The target is large ribosomal subunit protein uL11 from Alphaproteobacteria.

Target sequence: MAKKITGYLKLQVPAGSATPSPPIGPALGQRGLNIMEFCKAFNAKTQEMEKGAPVPVVITIFADKTFTFEMKQAPVSYFIKKAAKLKSGSKTPGKSVAGRISAKQVREIAEAKMKDLNADNIDAAMRMVEGSARSMGIEVQG

Starting minibinder sequence: SEERRRLERRIMLNFIRILRKSVENIREFMREGAMSRAQVRMVLRLYEAQADDFFRGFEVEEELRRQVLEALERIRRLA

In silico complex, binder last:
């Protein structure tokens, strides 16, 4: 039988430190999911990250109460804002431009966000980041 | 319906597998210092609540009910 998606669950989970404590245990438990298996799998996938760093996770829940999960980083908009703030005081702020980022910063963000952007290559990811920046009123300069 | 009853049985069999595997996972977490006895009791309460929900919502065969209760007791012994 093909598995049908019945819902999603979004959590913020500390890297390398997932335990069944709230909110993880109750959130998964109320959905009938395997609490301990999630914790073990998440910790294994984040063992090389800064321990305790907050990782957004999207859990896909299937009708048979199995699940998969995907780790997200903060929204692209967060990284774009952070990069633009690091460039505040740049030499030439635009007219109504909220901020500026460089092509190098776009590449850095794209590389960090590749998994979340579902892009097959760096160029595709960079185009997605550039699109997000323009939507926020942030100018991309090479 | 027949399809619903097959799904319910699959869910129950998977839940039993989860409980049995949890004994191993909890021992591993405790050995590594990542989980206390209090946290084991919390996991047990969560699994017991899941079992109660399933028993209320599904037609559960007596054999599967017994296996769930047995597996829960194994987790309780870790607390």
């Amino acid at each position: 039988m093909a598995k049908k998606i019945t819902g999603y669950l979004k959590l913020q989970v500390p890297a390398g430190s997932a335990t069944p404590s709230p909110p993880i245990g109750p959130a998964l438990g109320q959905r009938g999911l395997n609490i301990m298996e999630f914790c073990k799998a998440f910790n294994a996938k984040t063992q090389e990250m800064e321990k305790g760093a907050p990782v957004p996770v999207v859990i896909t829940i299937f009708a048979d109460k199995t699940f998969t999960f995907e780790m997200k980083q903060a929204p692209v908009s967060y990284f774009i804002k952070k990069a633009a703030k690091l460039k505040s005081g740049s030499k030439t702020p635009g007219k109504s431009v909220a901020g500026r980022i460089s092509a190098k910063q776009v590449r850095e963000i794209a590389e960090a966000k590749m998994k979340d952007l579902n892009a097959d290559n760096i160029d595709a990811a960079m185009r997605m980041v550039e699109g997000s920046a323009r939507s926020m009123g942030i100018e991309v300069q090479g | 319906s027949e399809e619903r009853r097959r799904l319910e049985r699959r869910i129950m069999l998977n839940f039993i597998r989860i409980l049995r595997k949890s004994v191993e996972n909890i021992r591993e977490f405790m050995r590594e210092g990542a989980m206390s006895r209090a946290q084991v009791r919390m996991v047990l309460r969560l699994y017991e609540a899941q079992a109660d929900d399933f028993f209320r919502g599904f037609e559960v065969e007596e054999e599967l009910r017994r296996q769930v209760l047995e597996a829960l007791e194994r987790i309780r012994r870790l607390a």

Every structure and binding outcome here is predicted by computation, and none has been measured.

## Variant 1: F29L and M42K

Do F29L in binder helix 1 and M42K in helix 2 together strengthen, weaken or preserve binding?

Result: They weaken it, by this prediction. Neither this variant nor the starting design can be placed reliably on the target, so contacts cannot explain the difference. The starting design remains the reference, the best design so far, on which each new variant is built.

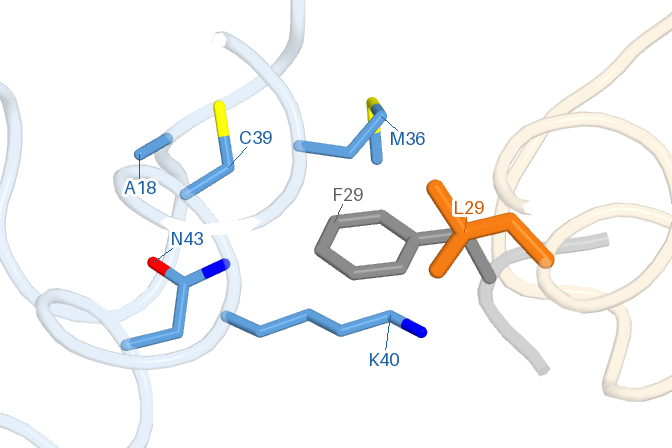
F29L is shown with the old side chain in gray, the new one in orange, and target residues including Met36, Cys39 and Lys40 in blue. In every panel, a dashed line is a polar contact in that particular model; the discussion ignores those that don't recur across predictions.

## Variant 2: F54R

Is binding up, down or flat after F54R in helix 2?

Result: Far up, in the prediction. The binder now adopts a well-defined position, with its Arg54 hydrogen bonding to the backbone of target Gly32. A flexible polar side chain may suit this loop better than an aromatic ring, though the bond itself need not explain the gain. This variant becomes the reference.

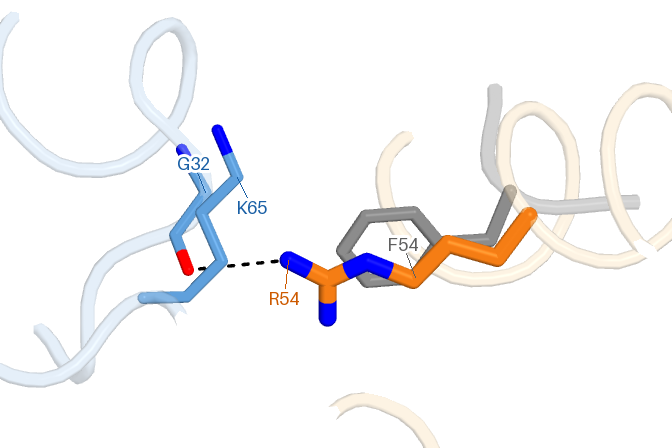
F54R is shown with target Gly32 and Lys65.

## Variant 3: N25D

Does N25D in helix 1 help or hurt?

Result: Neither, as modelled. Binder Asp25 rests against target Met36 as the asparagine does, and a hydrogen bond to target Lys40 becomes a salt bridge. However, binder Lys21 now lies near that same lysine, and their repulsion may cancel the benefit. The reference keeps Asn25.

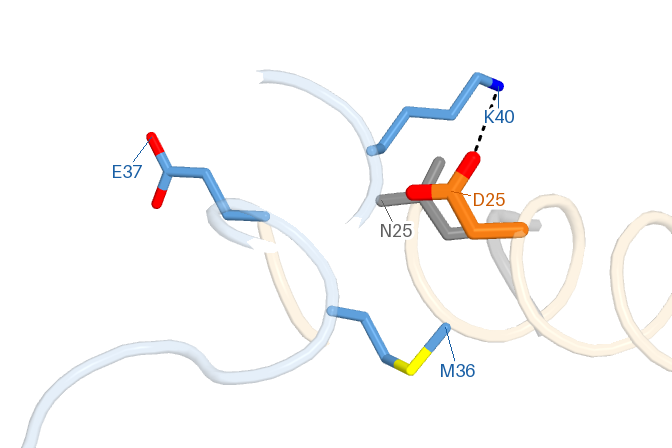
N25D is shown with target Met36, Glu37 and Lys40.

## Variant 4: L7A and L46R

Do L7A in helix 1 and L46R in helix 2 undermine what the reference does well?

Result: Yes, predicted binding suffers badly. In the reference, binder Leu7 touches target Asp64, and binder Leu46 nestles against target Gly25, Pro26 and Ile35. The variant has no dependable placement. Putting a charge on that nonpolar patch is a plausible cause, but the effects of the two substitutions cannot be separated.

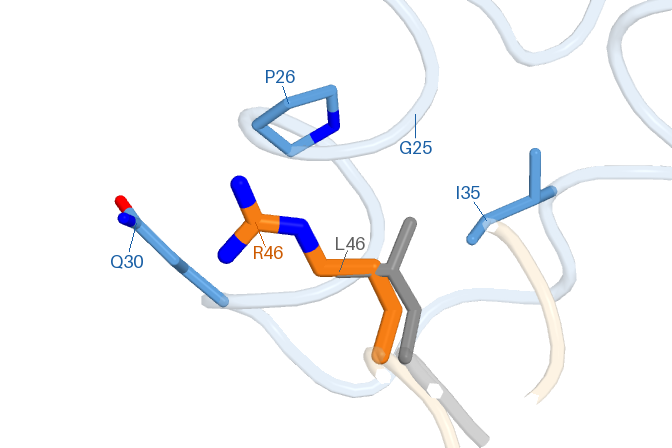
L46R is shown with target Gly25, Pro26, Gln30 and Ile35.

## Variant 5: Y47G

Is Y47G in helix 2 a gain or a loss for binding?

Result: A predicted loss. Binder Tyr47 lies against target Ile35 and hydrogen bonds to target Asn34 and the backbone of Ile35 and Met36. Glycine, with neither ring nor hydroxyl, keeps none of these contacts and may also loosen the helix.

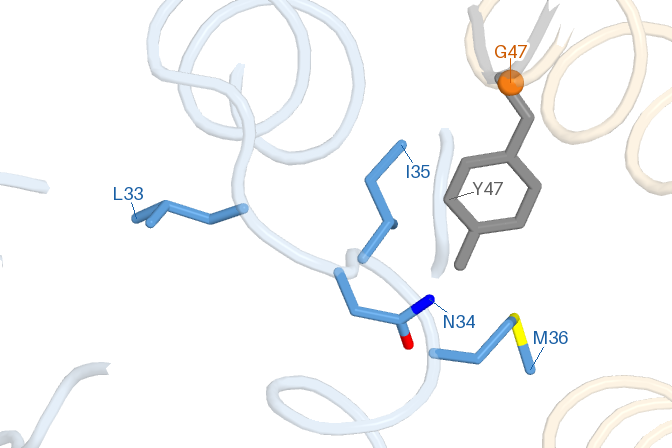
Y47G is shown with target Leu33, Asn34, Ile35 and Met36.

## Variant 6: Q39M

Does Q39M in helix 2 strengthen, weaken or preserve binding?

Result: It strengthens it, by the computed estimate. Binder Gln39 hydrogen bonds to target Ser21, whereas methionine lies against both Pro20 and Ser21 of that loop. Covering the nonpolar proline ring may be worth more than a hydrogen bond that water can also supply. Q39M joins F54R in the reference.

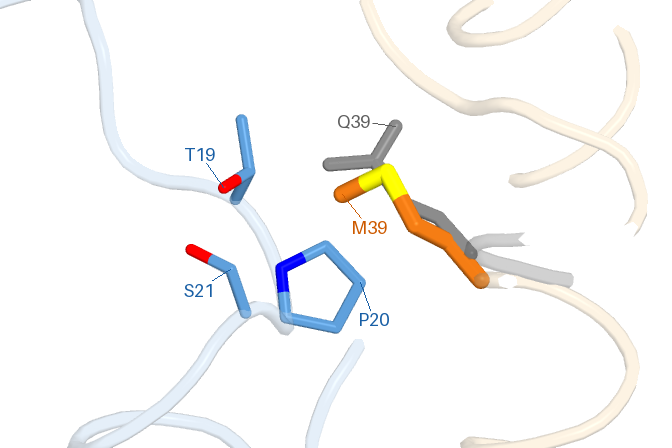
Q39M is shown with target Thr19, Pro20 and Ser21.

## Variant 7: I26W

Up, down or flat: where does binding go after I26W in helix 1?

Result: Sharply down, as predicted. Binder Ile26 sits against target Met36, and with tryptophan there the complex no longer has a trustworthy arrangement. The large, rigid ring probably does not fit the space that isoleucine fills.

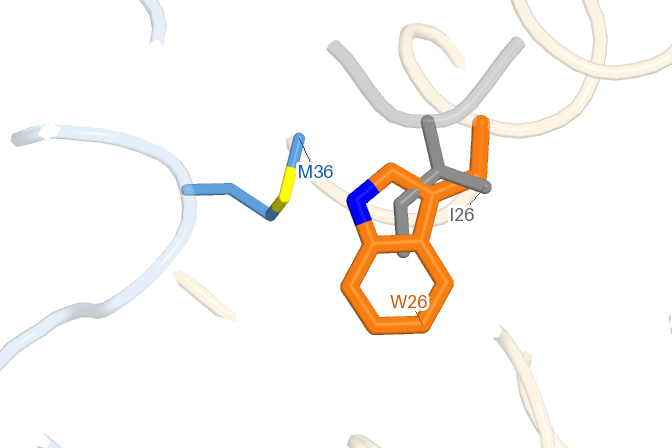
I26W is shown with target Met36.

## Variant 8: I11N and I26M

Do I11N and I26M, both in helix 1, help or hurt?

Result: They hurt modelled binding greatly. Binder Met26 still reaches target Met36, but binder Asn11 gives up the isoleucine's packing against target Asp64 and Lys65. Binder Leu7 also leaves target Asp64, and binder Tyr47 loses some of its hold on target Asn34 and Met36. Either substitution could contribute to this widespread loosening.

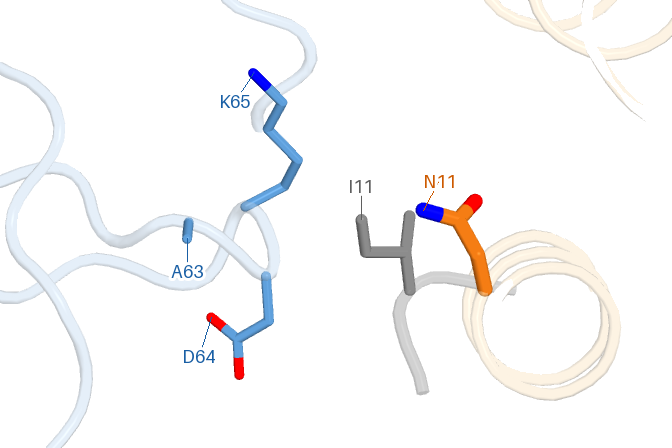
I11N is shown with target Ala63, Asp64 and Lys65.

## Variant 9: E3M and I26L

Do E3M and I26L in helix 1 undermine the reference?

Result: Yes, severely, according to the prediction. Binder position 3 has no lasting contact before or after, and binder Leu26 still meets target Met36. Binder Tyr47 stops packing against target Asn34, which hardly explains so large a drop. Isoleucine's exact shape may matter, though E3M cannot be cleared.

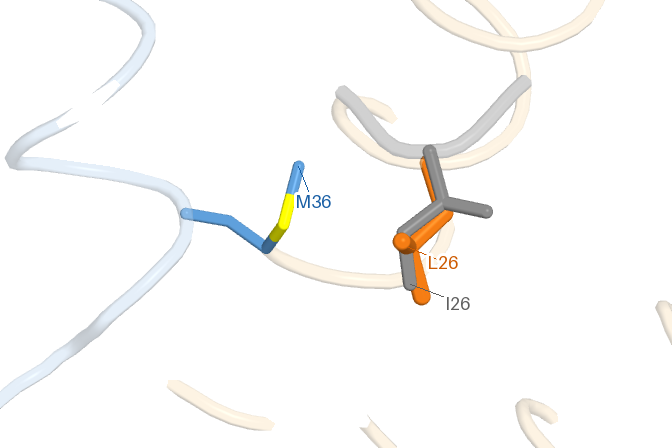
I26L is shown with target Met36.

## Variant 10: E28K

Would E28K in helix 1 be a gain or a loss?

Result: Seemingly a loss, as computed. Binder Glu28 forms a salt bridge with target Lys40, while lysine in its place finds no stable partner. Binder Met42 gains contact with target Ser21 and binder Tyr47 loses packing against target Asn34, but the charge reversal is the likeliest cause.

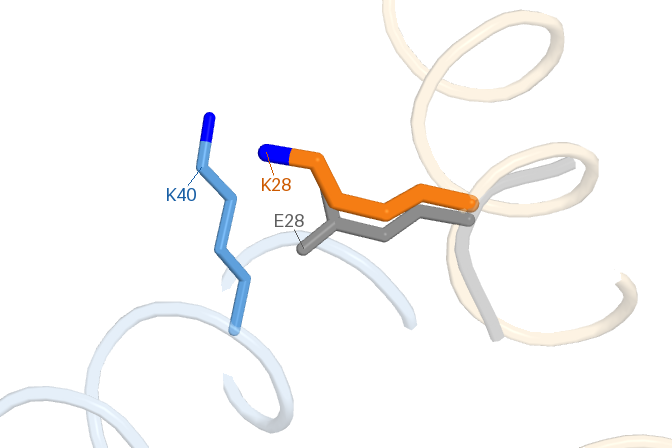
E28K is shown with target Lys40.

## Variant 11: L7R

Is binding strengthened, weakened or preserved by L7R in helix 1?

Result: Weakened, by this prediction. Binder Leu7 touches target Asp64, yet arginine forms no lasting salt bridge with that acid. Binder Ile11 also loses target Asp64 and Lys65, and binder Tyr47 its packing against target Asn34. Close packing at the target's Asp64 loop seems more useful here than an opposite charge.

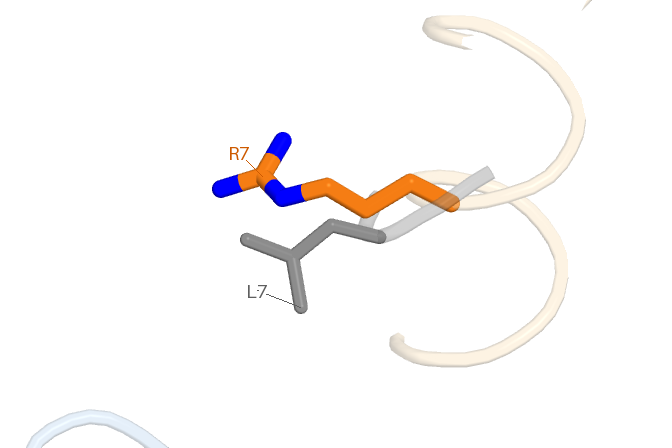
L7R is shown with the old binder laid onto the new pose and no target residue near enough to draw.

## Variant 12: Y47N and R54W

Is binding up, down or flat after Y47N and R54W in helix 2?

Result: Down, as modelled. Binder Asn47 loses the tyrosine's contacts with target Asn34, Ile35 and Met36, probably because it is too short. Binder Trp54 lies against target Gly32 and Lys65 in place of the arginine's hydrogen bond, and binder Gln50 shifts its bonding from the backbone of target Gly29 and Leu33 to Gly32. Losing the tyrosine may be enough to explain the drop, as in variant 5.

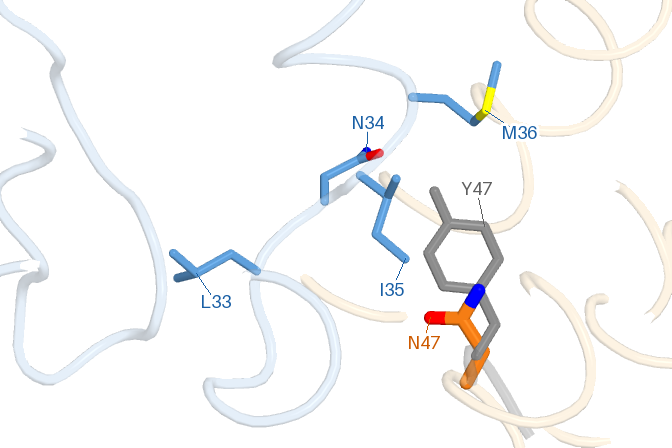
Y47N is shown with target Leu33, Asn34, Ile35 and Met36.

## Variant 13: S22A and F29L

Does pairing S22A with F29L in helix 1 help or hurt?

Result: It hurts predicted binding by a wide margin. Binder Ser22 hydrogen bonds to target Asn34 and touches Met36, while binder Phe29 covers target Met36, Cys39 and Lys40. Their smaller replacements only graze the methionine, and binder Asn25 and Ile26 lose it too. The pair appears to dismantle the pocket around target Met36.

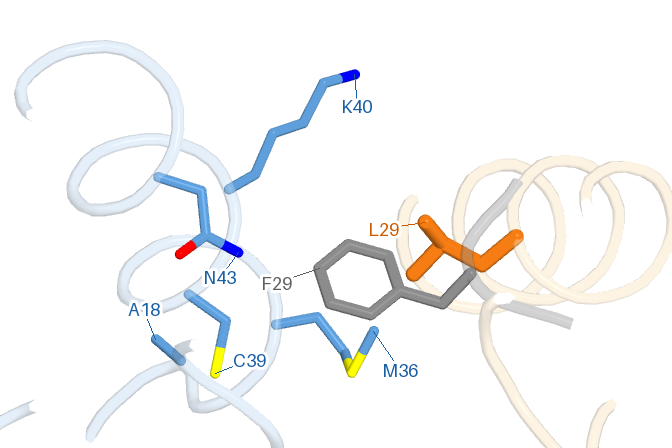
F29L is shown with target residues including Met36, Cys39 and Lys40.

## Variant 14: V43Y and Y47N

Do V43Y and Y47N in helix 2 undermine the reference's hold on the target?

Result: Yes, they undermine it in the model. Binder Tyr43 keeps the valine's contact with target Pro20 and extends to Ile35 and Met36. However, binder Asn47 is disengaged, and binder Ser22 and Ile26 lose target Met36. A tyrosine one helical turn away apparently cannot replace the hydrogen bonds of the original.

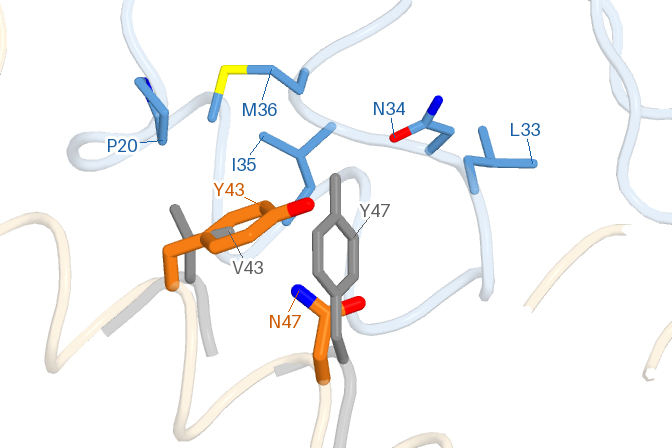
V43Y and Y47N are shown with target Pro20, Leu33, Asn34, Ile35 and Met36.

## Variant 15: I18G and N25D

Are I18G and N25D in helix 1 a gain or a loss?

Result: A large predicted gain. Binder Ile18 rests against target Asn34, whereas Gly18 hydrogen bonds to it through the backbone. Binder Asp25 forms a salt bridge with target Lys40, again with binder Lys21 nearby. Binder Asn14 gains a hydrogen bond to the backbone of target Asp64, and binder Met42 meets target Ser21.

N25D alone changes little in variant 3, so the glycine may be decisive, perhaps by letting the helix approach more closely, though it is not tested alone. Both substitutions enter the reference.

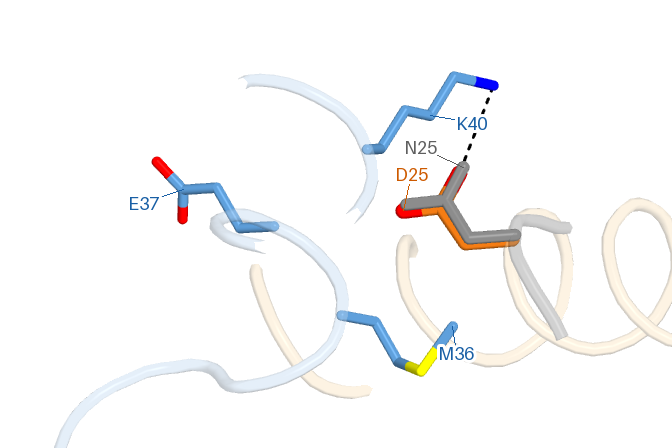
N25D is shown with target Met36, Glu37 and Lys40.

## Variant 16: I26K

Does I26K in helix 1 strengthen, weaken or preserve binding?

Result: It weakens it greatly, by the computed estimate. The reference holds binder Ile26 against target Met36, but the lysine variant has no convincing bound position. A charged group is probably poorly tolerated in this nonpolar contact.

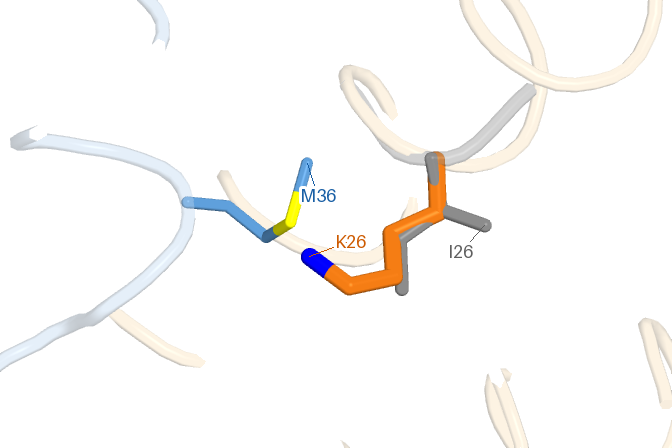
I26K is shown with target Met36, the variant laid onto the earlier design's pose.

## Variant 17: K21R

Does binding go up, go down or stay flat after K21R in helix 1?

Result: About flat, in the prediction. Binder Arg21 avoids the lysine's close approach to the like charge of target Lys40 but makes no lasting contact, and binder Met42 slips from target Ser21. Relieving this repulsion seems to offer little, and the reference keeps Lys21.

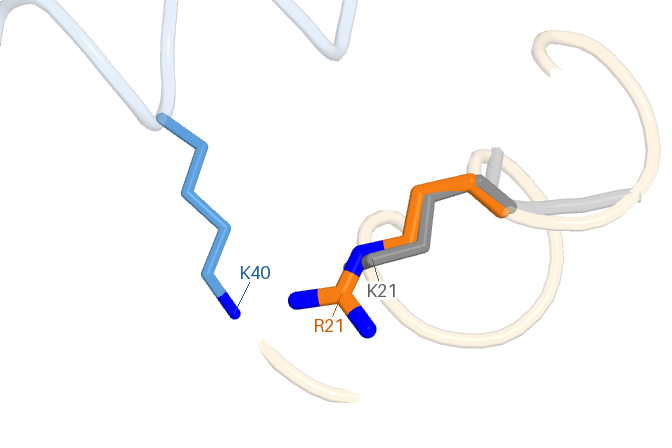
K21R is shown with target Lys40.

## Variant 18: D25L and R54I

Do D25L in helix 1 and R54I in helix 2 help or hurt?

Result: Neither, as computed. Binder Leu25 gives up the salt bridge but lies against target Met36, Glu37 and Lys40, while binder Lys21 turns from target Lys40 to Glu37. Binder Ile54 loses the hydrogen bond to target Gly32. Either those polar contacts are dispensable or the new packing compensates. The reference is unchanged.

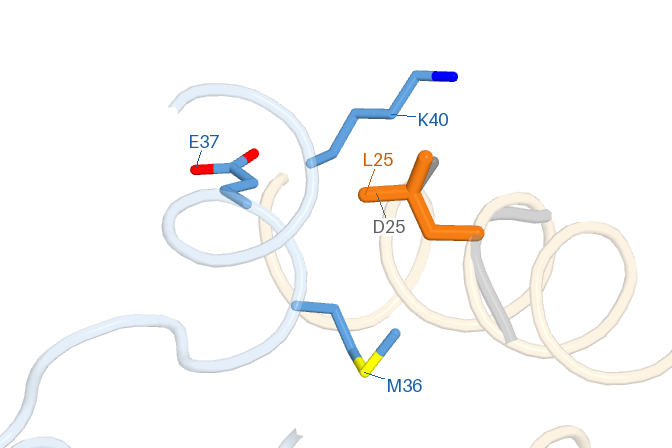
D25L is shown with target Met36, Glu37 and Lys40.

## Variant 19: M30K

Does M30K in helix 1 undermine what the reference does well?

Result: No, predicted binding keeps pace. Neither side chain engages the target consistently, which probably explains the tolerance, although binder Met42 loses touch with target Ser21. The substitution is not carried forward.

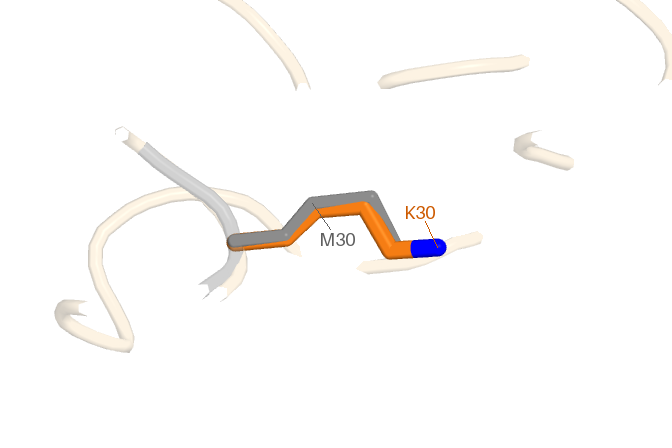
M30K is shown with no target residue near enough to draw.

## What the predictions favor

The best design is variant 15, which carries I18G, N25D, Q39M and F54R and is predicted to bind far better than the start.

Final sequence: SEERRRLERRIMLNFIRGLRKSVEDIREFMREGAMSRAMVRMVLRLYEAQADDRFRGFEVEEELRRQVLEALERIRRLA

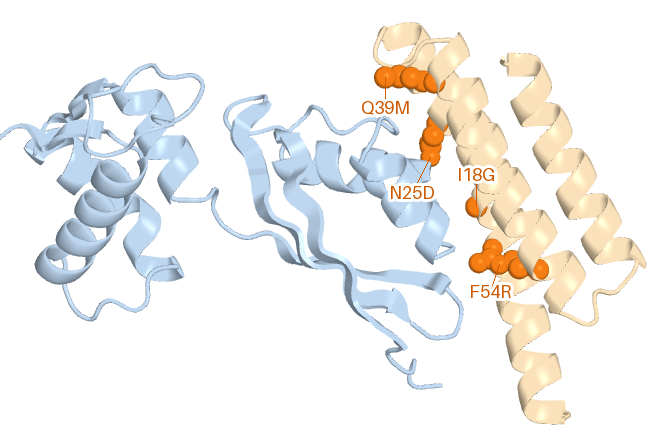
The whole final complex is shown with the target in pale blue, the binder in pale orange, and side chains that differ from the start as orange spheres.

The predictions favor a snug pocket around target Met36, lined by binder Ser22, Ile26 and Phe29: a small hydrogen-bonding side chain, a branched nonpolar one and an aromatic ring. Every variant that replaces Ile26 fares far worse, although only tryptophan and lysine are tested alone. Beside this pocket, the models favor binder Tyr47, which can both pack and hydrogen bond along target Asn34 to Met36, and glycine at binder position 18, at least alongside Asp25.

Further out, they favor nonpolar side chains: binder Met39 against target Pro20, binder Leu7 against target Asp64 and, on evidence from paired substitutions, binder Ile11 and Leu46. Target Lys40 is better served by an acid than a base at binder position 28. Binder positions 21, 25 and 30 are more permissive. At binder position 54, arginine is much preferred to phenylalanine, though isoleucine is tolerated together with Leu25.

The predictions argue against bulk or positive charge at binder position 26, shrinking the side chains that line the pocket, and removing or relocating binder Tyr47.